User: The target is the UPF0122 protein JOC47_000137 from Halobacteroidaceae.

Target sequence: MNVKKVVRVGKLFSFYGSLLTDKQQEFVKLYYYHDLSLGEIAEEKEISRQAVFDNLKRSEEALERYEDELGMTEYYFAMQEKIEALHDKLEQVSAKLNPEETAEFKRLLAELKAHHEGELE

Starting nanobody, numbered sequentially rather than by an antibody scheme: QLQLVESGGGLVQAGGSLRLSCTASGRAFVMGWFRQGPGKEREFVALISWFRGKTYYADSVKGRFTISRDNAKNTLYLQMNSLKSEDTAVYYCAAAQTPSLGESNWKYWGKGTRVTVSS

Folding the sequences together gives this model.
Amino acid sequence: MNVKKVVRVGKLFSFYGSLLTDKQQEFVKLYYYHDLSLGEIAEEKEISRQAVFDNLKRSEEALERYEDELGMTEYYFAMQEKIEALHDKLEQVSAKLNPEETAEFKRLLAELKAHHEGELE
Amino acid sequence: QLQLVESGGGLVQAGGSLRLSCTASGRAFVMGWFRQGPGKEREFVALISWFRGKTYYADSVKGRFTISRDNAKNTLYLQMNSLKSEDTAVYYCAAAQTPSLGESNWKYWGKGTRVTVSS
Repeated sequence: MNVKKVVRVGKLFSFYGSLLTDKQQEFVKLYYYHDLSLGEIAEEKEISRQAVFDNLKRSEEALERYEDELGMTEYYFAMQEKIEALHDKLEQVSAKLNPEETAEFKRLLAELKAHHEGELE
Repeated sequence: QLQLVESGGGLVQAGGSLRLSCTASGRAFVMGWFRQGPGKEREFVALISWFRGKTYYADSVKGRFTISRDNAKNTLYLQMNSLKSEDTAVYYCAAAQTPSLGESNWKYWGKGTRVTVSS
């Protein structure tokens, strides 16, 4: 098992899984989230091991194409890095700010983080 | 609440064209079209993102369908050309407010507009 591939496919699936067919999503979840082998999935679904492999391969290639064309993981994590840097900078200068300024910046930063993470509707 | 209203569905002969519209009550990070054919699961058709204006198409429609957006009107379009009987479906406009397009993050859906392609 290649840990880097598992992490990558998991990340891509969390960002693009809804673009896959329901069958593709199910096989990706069984293999990458539930850690079933190709043989175990094949037995469970009563199909050949090759059919499972082919479905997973197509799904992985589709996930990579989505990222190549859309770049949403790149955007998301770049924004996360900027938010983290802003947080760190605020901590460094907070002693030079009065309490009201500090509170306002912290509030705005918390709102930005929540929006970025999708917690606010 | 983001509200989505589709229009433009109808009956069309194979080989014909049809344009769907979806009017949104506000902006979304990603908007797209899904469809559900008779006896089939709902499937992805096309999307357009606010990020870099990127589009993406399902293989079954690439080269035949074009997604576009009028930002001033908050309206999403799907131009459907060279229609086939397999394109018969209810077409749904959908929106996400985050670049993460997991199962629950397409939070806003229209009621759908029916497209029937006759042979």

All structures and binding effects here are computed, not measured.

Binder S49 grazes target M72, and binder F51 rests on target Y75. Does S49→N/F51→I improve binding, or is it a liability?

Expert: It's a predicted liability. The mutant has no reliable placement on the target, so its contacts can't show which replacement is responsible. The starting design remains the baseline.

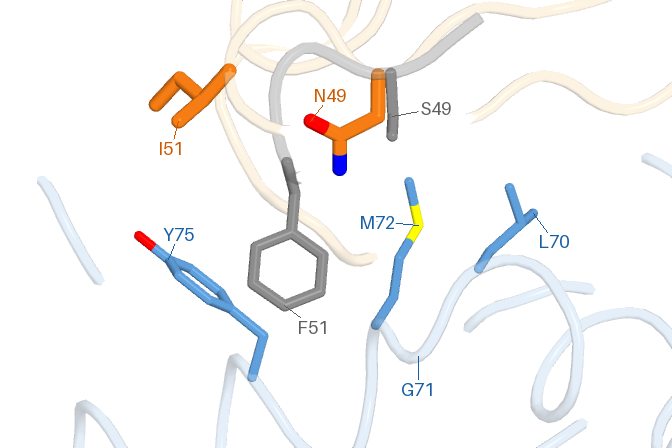
F51→I and S49→N near target M72 and Y75, with old side chains gray, new ones orange and target residues blue. Each close-up shows one of several predicted models, with close polar atoms joined by dashes; some don't hold up in repeat predictions, and the text doesn't count them.

User: Is S49→N/P99→L/G102→F harmful or helpful? Besides S49, this changes binder P99, which lies against target M72, Y75 and Y76, and G102, which shares a backbone hydrogen bond with target S14.

Expert: Harmful, according to the prediction, and no convincing pose emerges. Proline restricts a backbone while glycine permits unusual turns, so replacing both may reshape the binding loop.

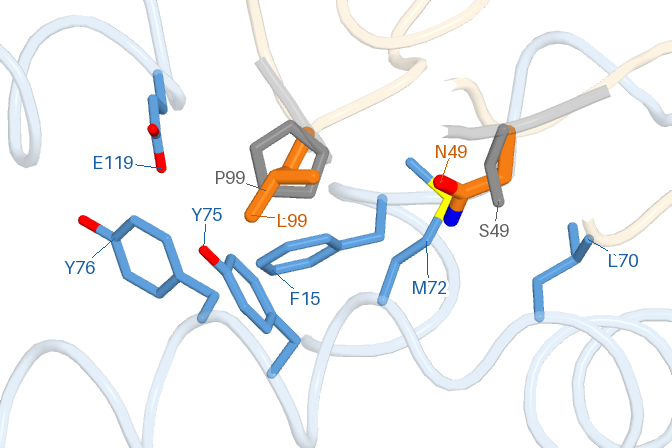
P99→L and S49→N with target M72, Y75 and Y76.

User: Binder Q97 has no steady partner, S100 touches target F15 and hydrogen-bonds to target S14's backbone, and W106 hydrogen-bonds to target S18. Does the Q97→E/S100→F/W106→Y mutant show enhanced affinity over the baseline?

Expert: No, predicted affinity is diminished. Lost hydrogen bonds could contribute, but the pose is too uncertain to tell.

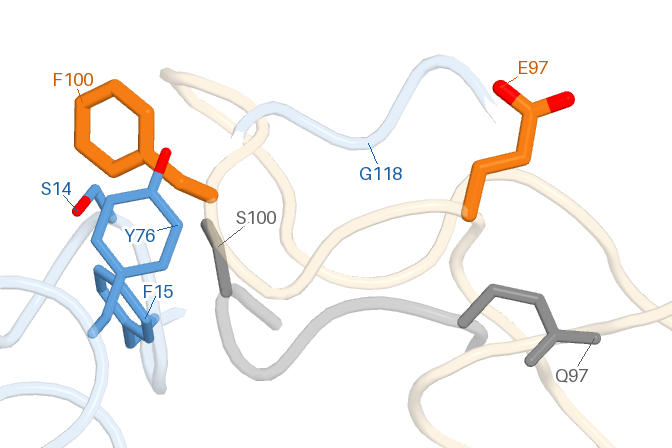
S100→F and Q97→E with target S14, F15 and Y76.

User: Binder L47 contacts target L19 and L70. Binder L101 touches target M72, and its backbone hydrogen-bonds to target F15 and S18. Assess whether L47→H/L101→F damages binding.

Expert: It does; modelled binding suffers badly, leaving no dependable pose. Histidine brings polarity to a hydrophobic contact, and phenylalanine might crowd the backbone bonds.

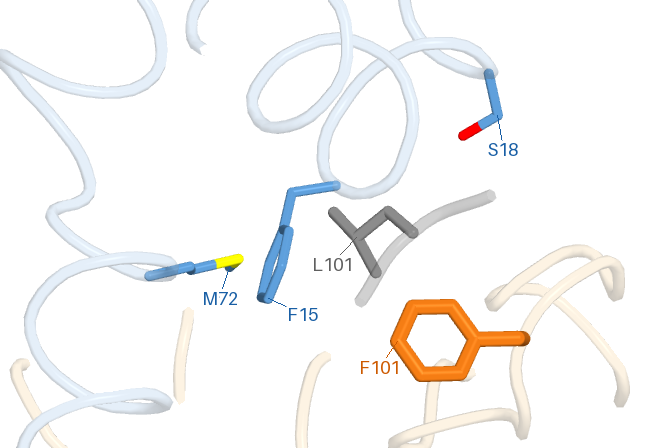
L101→F overlaid on the baseline pose, with target F15, S18 and M72.

User: How does P99→G/G102→F/W106→Y change affinity? The binder's proline meets target M72, Y75 and Y76, while its glycine and tryptophan bond to target S14 and S18 respectively.

Expert: It probably lowers it sharply, as the prediction is far worse and settles on no clear arrangement. Plausibly the loop becomes too loose at 99 and too constrained at 102.

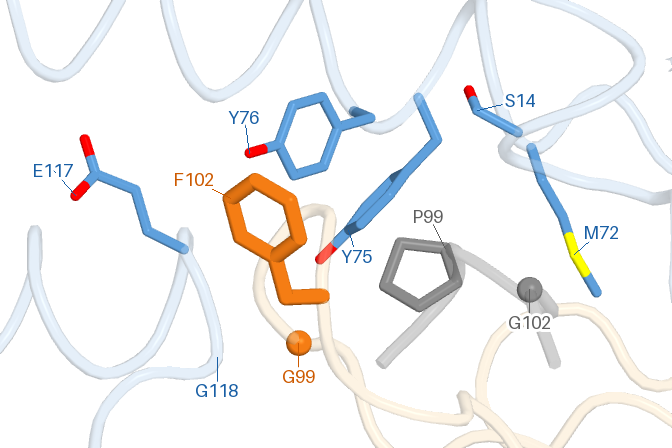
G102→F and P99→G overlaid on the baseline pose, with target S14, M72 and Y76.

User: Binder V30 sits against target M72, which binder S49 only brushes. What happens to affinity when V30→E/S49→L is introduced?

Expert: Computed affinity falls steeply. The new contacts are unresolved, but burying a charge against methionine would be costly, and leucine may not fit the serine's space.

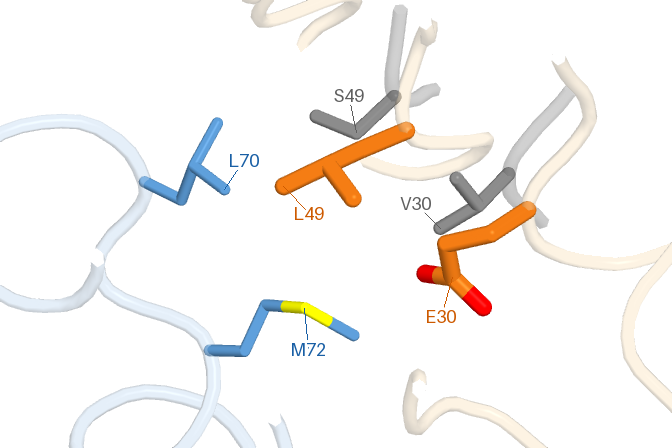
S49→L and V30→E with target L70 and M72.

User: Does V30→W/F51→L, at the binder's contacts with target M72 and Y75 respectively, improve binding, or is it a liability?

Expert: It's a severe liability in the prediction, with no trustworthy pose. Both positions stay hydrophobic, so shape may be the trouble, perhaps tryptophan's bulk.

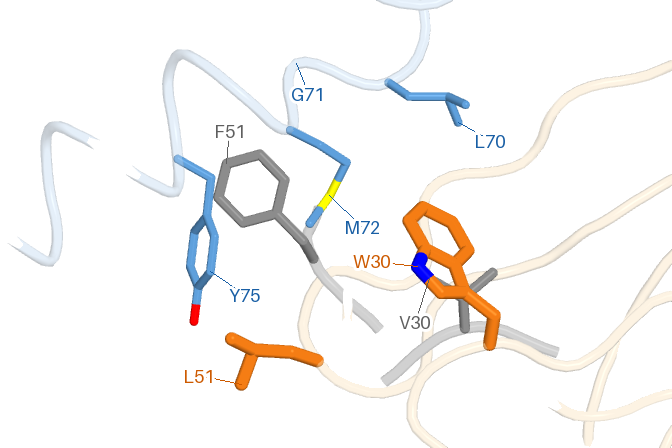
F51→L and V30→W with target M72 and Y75.

User: Binder Y56 lies against target Y66, E69 and L70, while F51 meets target Y75 and G102 bonds to target S14. Is F51→W/Y56→K/G102→A harmful or helpful?

Expert: Very harmful, the modelling suggests. Lysine may be a poor substitute for tyrosine's broad ring, though three replacements and an uncertain pose leave the cause open.

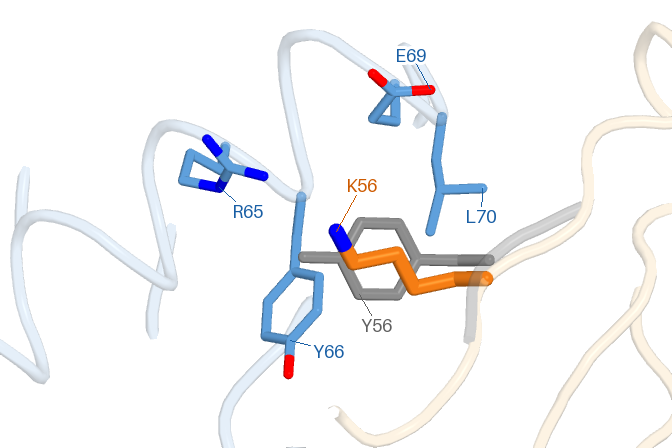
Y56→K with target R65, Y66, E69 and L70.

User: Does S49→N/Q97→R/S100→G show enhanced affinity over the baseline? Binder S49 skims target M72, Q97 has no lasting contact, and S100 engages target S14 and F15.

Expert: No, it is predicted to be diminished, and the binder can't be placed with confidence. Glycine may slacken the loop. S49→N also recurs among the losses, though never alone.

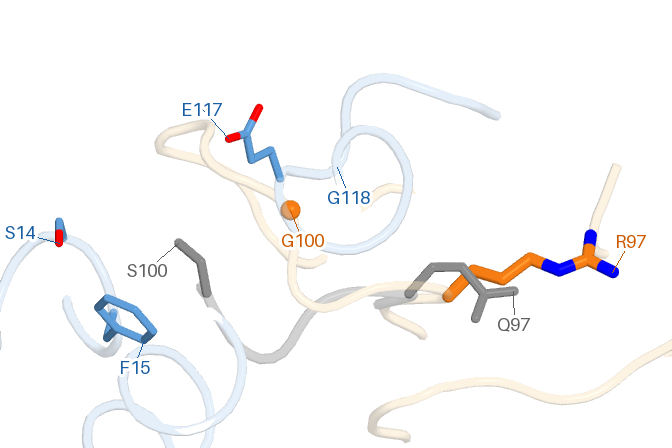
S100→G and Q97→R overlaid on the baseline pose, with target S14, F15 and E117.

User: Binder K54 just reaches target E69 and L70, P99 contacts target M72, Y75 and Y76, and S100 meets target S14 and F15. Assess whether K54→W/P99→F/S100→W damages binding.

Expert: It does; binding is expected to suffer. No credible pose is available to explain it, but adjacent large rings may be more than the loop can accommodate.

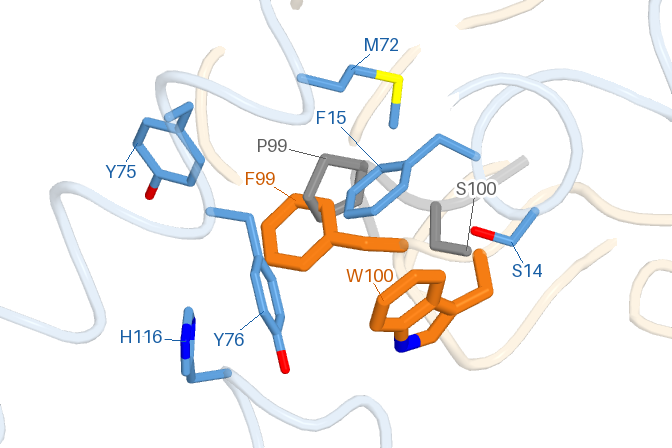
P99→F and S100→W with target F15, M72, Y75 and Y76.

User: How does A96→S/P99→G/K107→L change affinity? Binder A96 has no stable contact, P99 rests on the patch around target M72, and K107 forms a salt bridge with target E121.

Expert: It probably lowers it greatly, judging by the prediction. The geometry is unclear, but the mutant gives up both proline's rigidity and the charge needed for that bridge.

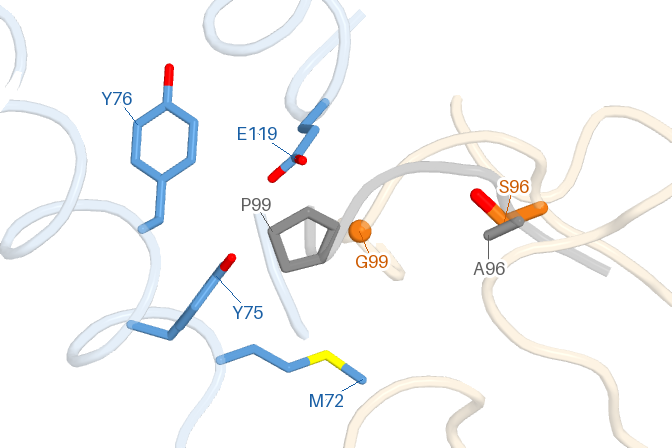
P99→G and A96→S with target M72, Y75 and Y76.

User: Binder R52 has no consistent partner, Y56 meets target Y66, E69 and L70, and L101 engages target F15, S18 and M72. What happens to affinity when R52→K/Y56→W/L101→W is introduced?

Expert: Predicted affinity falls sharply, and the binder's placement is unresolved. Either tryptophan may be too large for a site that the smaller residue already fills.

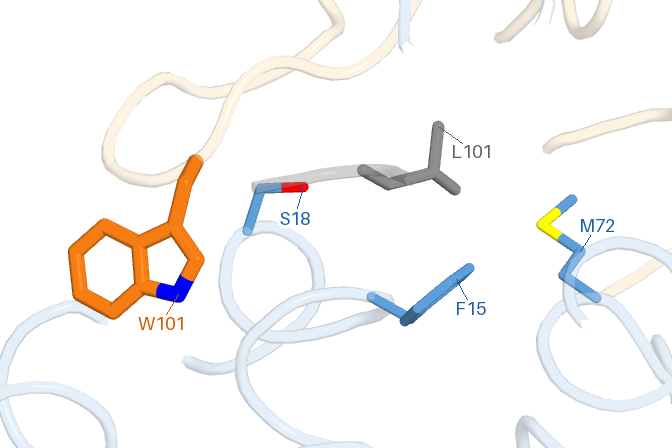
L101→W overlaid on the baseline pose, with target F15, S18 and M72.

User: Binder F51 leans on target Y75, and binder Y108 hydrogen-bonds to target E121. Does F51→I/Y108→A improve binding, or is it a liability?

Expert: It improves predicted binding, and this mutant becomes the baseline. I51 still meets target Y75, while A108 has no steady partner. Apparently neither a ring at 51 nor the bond from 108 is essential, although the contacts don't explain the gain. This also casts more suspicion on S49→N in the first mutant.

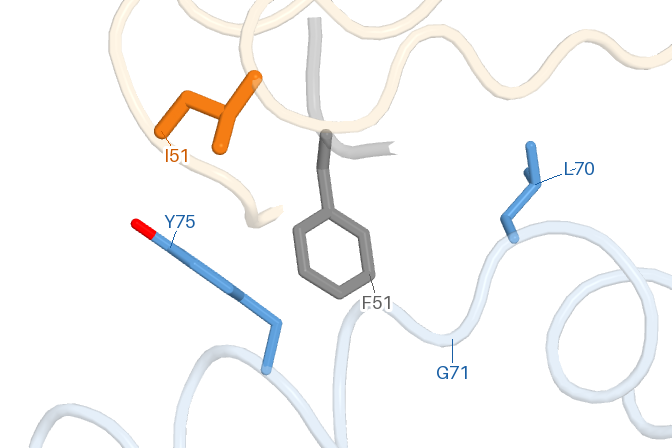
F51→I with target L70, G71 and Y75.

User: On this baseline, binder S49 grazes target M72, and binder E103 only brushes target S18, Q25 and K29. Is S49→I/E103→P harmful or helpful?

Expert: Harmful, apparently, as computed binding weakens. I49 skims target L70, P103 rests on target G17, and binder E41 gains hydrogen bonds to target T21 and K23. However, binder V30 and I51 lose their hold on target M72 and Y75, which may outweigh those additions.

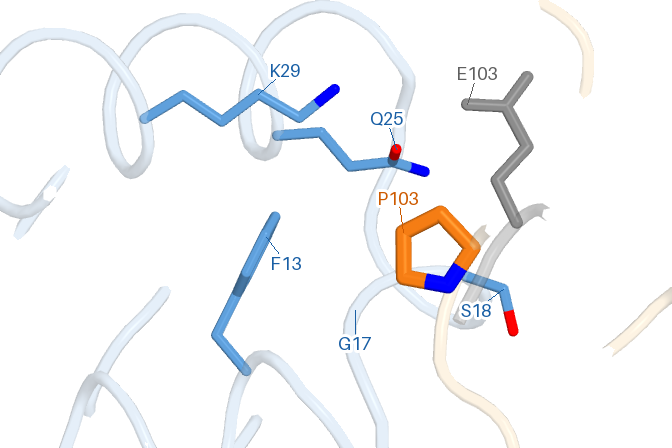
E103→P with target G17, S18, Q25 and K29.

User: Binder R52 just reaches target L70 and G71, while S100 bonds to target S14 and touches target F15. Does R52→L/S100→F show enhanced affinity over the baseline?

Expert: No, predicted affinity is comparable, so the baseline stays. L52 meets target Y75, F100 lies against target F15 and Y76, and binder E103 settles against target K29. The added packing may only offset the serine's lost hydrogen bond.

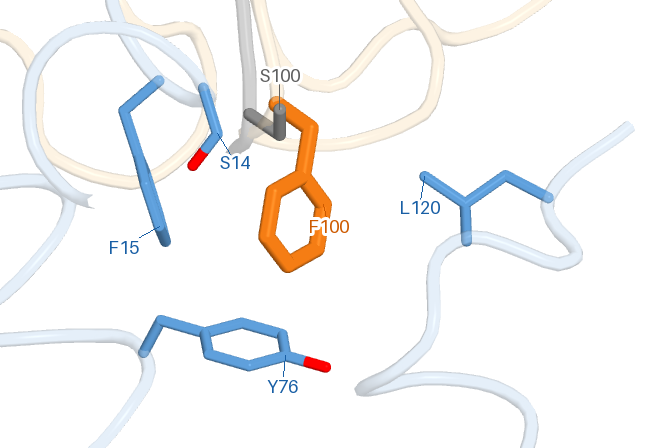
S100→F with target S14, F15 and Y76.

User: Assess whether S100→F/W106→Y damages binding. The binder's serine engages target S14 and F15, and its tryptophan hydrogen-bonds to target S18.

Expert: It does; modelled binding suffers. F100 contacts target S14, F15 and Y76, but Y106 finds no lasting partner, and binder I51 slips off target Y75. Since S100→F is tolerated alongside R52→L, W106→Y is the likelier cause, perhaps because tyrosine can't reproduce the indole's bond to S18.

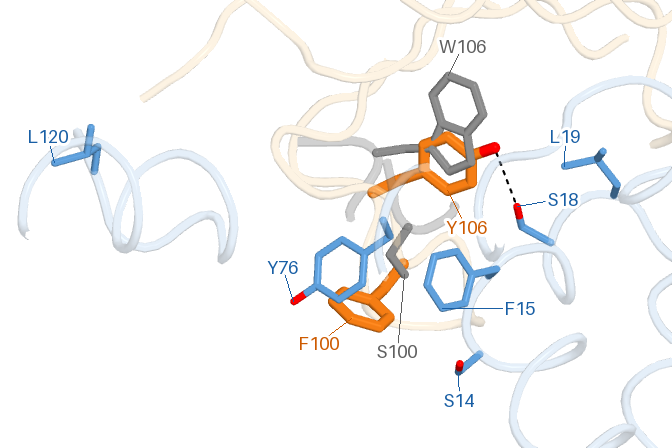
S100→F and W106→Y with target F15, S18 and Y76.

User: How does R52→L/P99→L/G102→F change affinity? Here binder R52 skims target L70 and G71, P99 rests on target Y76, and G102 bonds to target S14's backbone.

Expert: It probably lowers it, going by the prediction. L52 contacts target M72 and Y75, and L99 reaches target Y75, Y76 and E119, with a backbone bond to the last. F102 touches target F13 and S14 but loses the glycine's hydrogen bond. Loop geometry may matter more than extra contact.

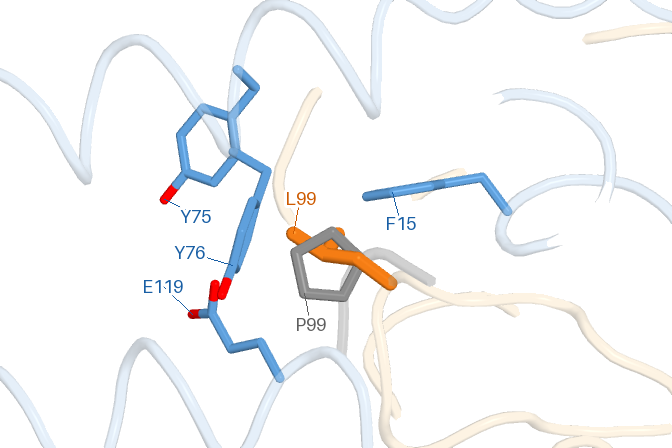
P99→L with target Y75, Y76 and E119.

User: Binder F29 only brushes target Y75, S100 engages target S14 and F15, and S104 has no stable contact. What happens to affinity when F29→M/S100→I/S104→D is introduced?

Expert: Predicted affinity rises, making this the new baseline. M29 settles against target Y75, and I100 contacts target F15 and Y76, giving up the bond to S14. D104 still has no steady partner. Flexible methionine and branched isoleucine may fit these aromatic residues better, though no replacement can be credited alone.

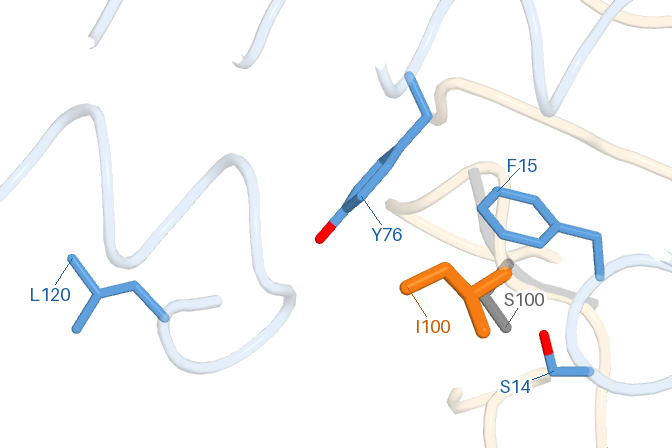
S100→I with target S14, F15 and Y76.

User: Binder I100 now meets target F15 and Y76, G102 bonds to target S14, and E103 forms a salt bridge with target K29. Does I100→P/G102→F/E103→G improve binding, or is it a liability?

Expert: It's a major predicted liability, and the pose shifts. P100 keeps only target F15, F102 and G103 merely graze the target, and the salt bridge disappears. Binder L101, though unchanged, loses its backbone-to-backbone bonds with target F15 and S18, suggesting that the replacements pull the loop out of alignment.

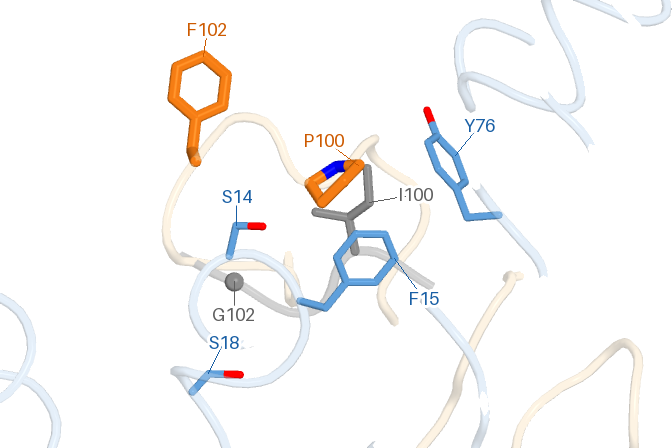
I100→P and G102→F with target S14, F15, S18 and Y76.

User: Which design is best overall?

Expert: The one carrying F29→M/F51→I/S100→I/S104→D/Y108→A. Its predicted binding is far better than the starting design's, with moderate confidence in the interface.

Final sequence: QLQLVESGGGLVQAGGSLRLSCTASGRAMVMGWFRQGPGKEREFVALISWIRGKTYYADSVKGRFTISRDNAKNTLYLQMNSLKSEDTAVYYCAAAQTPILGEDNWKAWGKGTRVTVSS

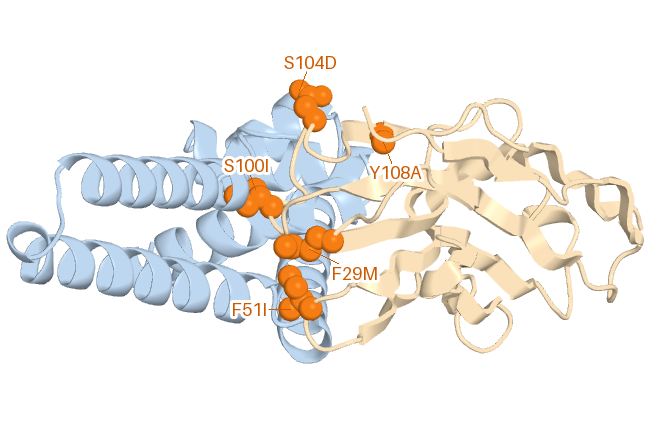
The final complex, with the target pale blue, the binder pale orange and side chains that differ from the start as orange spheres.

User: What does this target want from a binder?

Expert: The predictions favor moderately sized hydrophobic side chains against target F15, M72, Y75 and Y76, supplied by binder M29, V30, I51, P99, I100 and L101. Binder F44 and L47 cover target L19, and the ring of binder Y56 lies against target Y66, E69 and L70.

They also favor a loop that keeps proline at 99 and glycine at 102, with the backbone at 101 and 102 bonding to target S14, F15 and S18. Binder W106 adds a hydrogen bond to target S18, and acidic E103 pairs with target K29.

Because every mutant combines replacements, individual warnings are tentative. Still, the predictions argue against replacing binder S49, P99, G102 or W106, putting large rings at 30 or 101, and bringing charge or polarity to the packing positions 30, 47 and 56.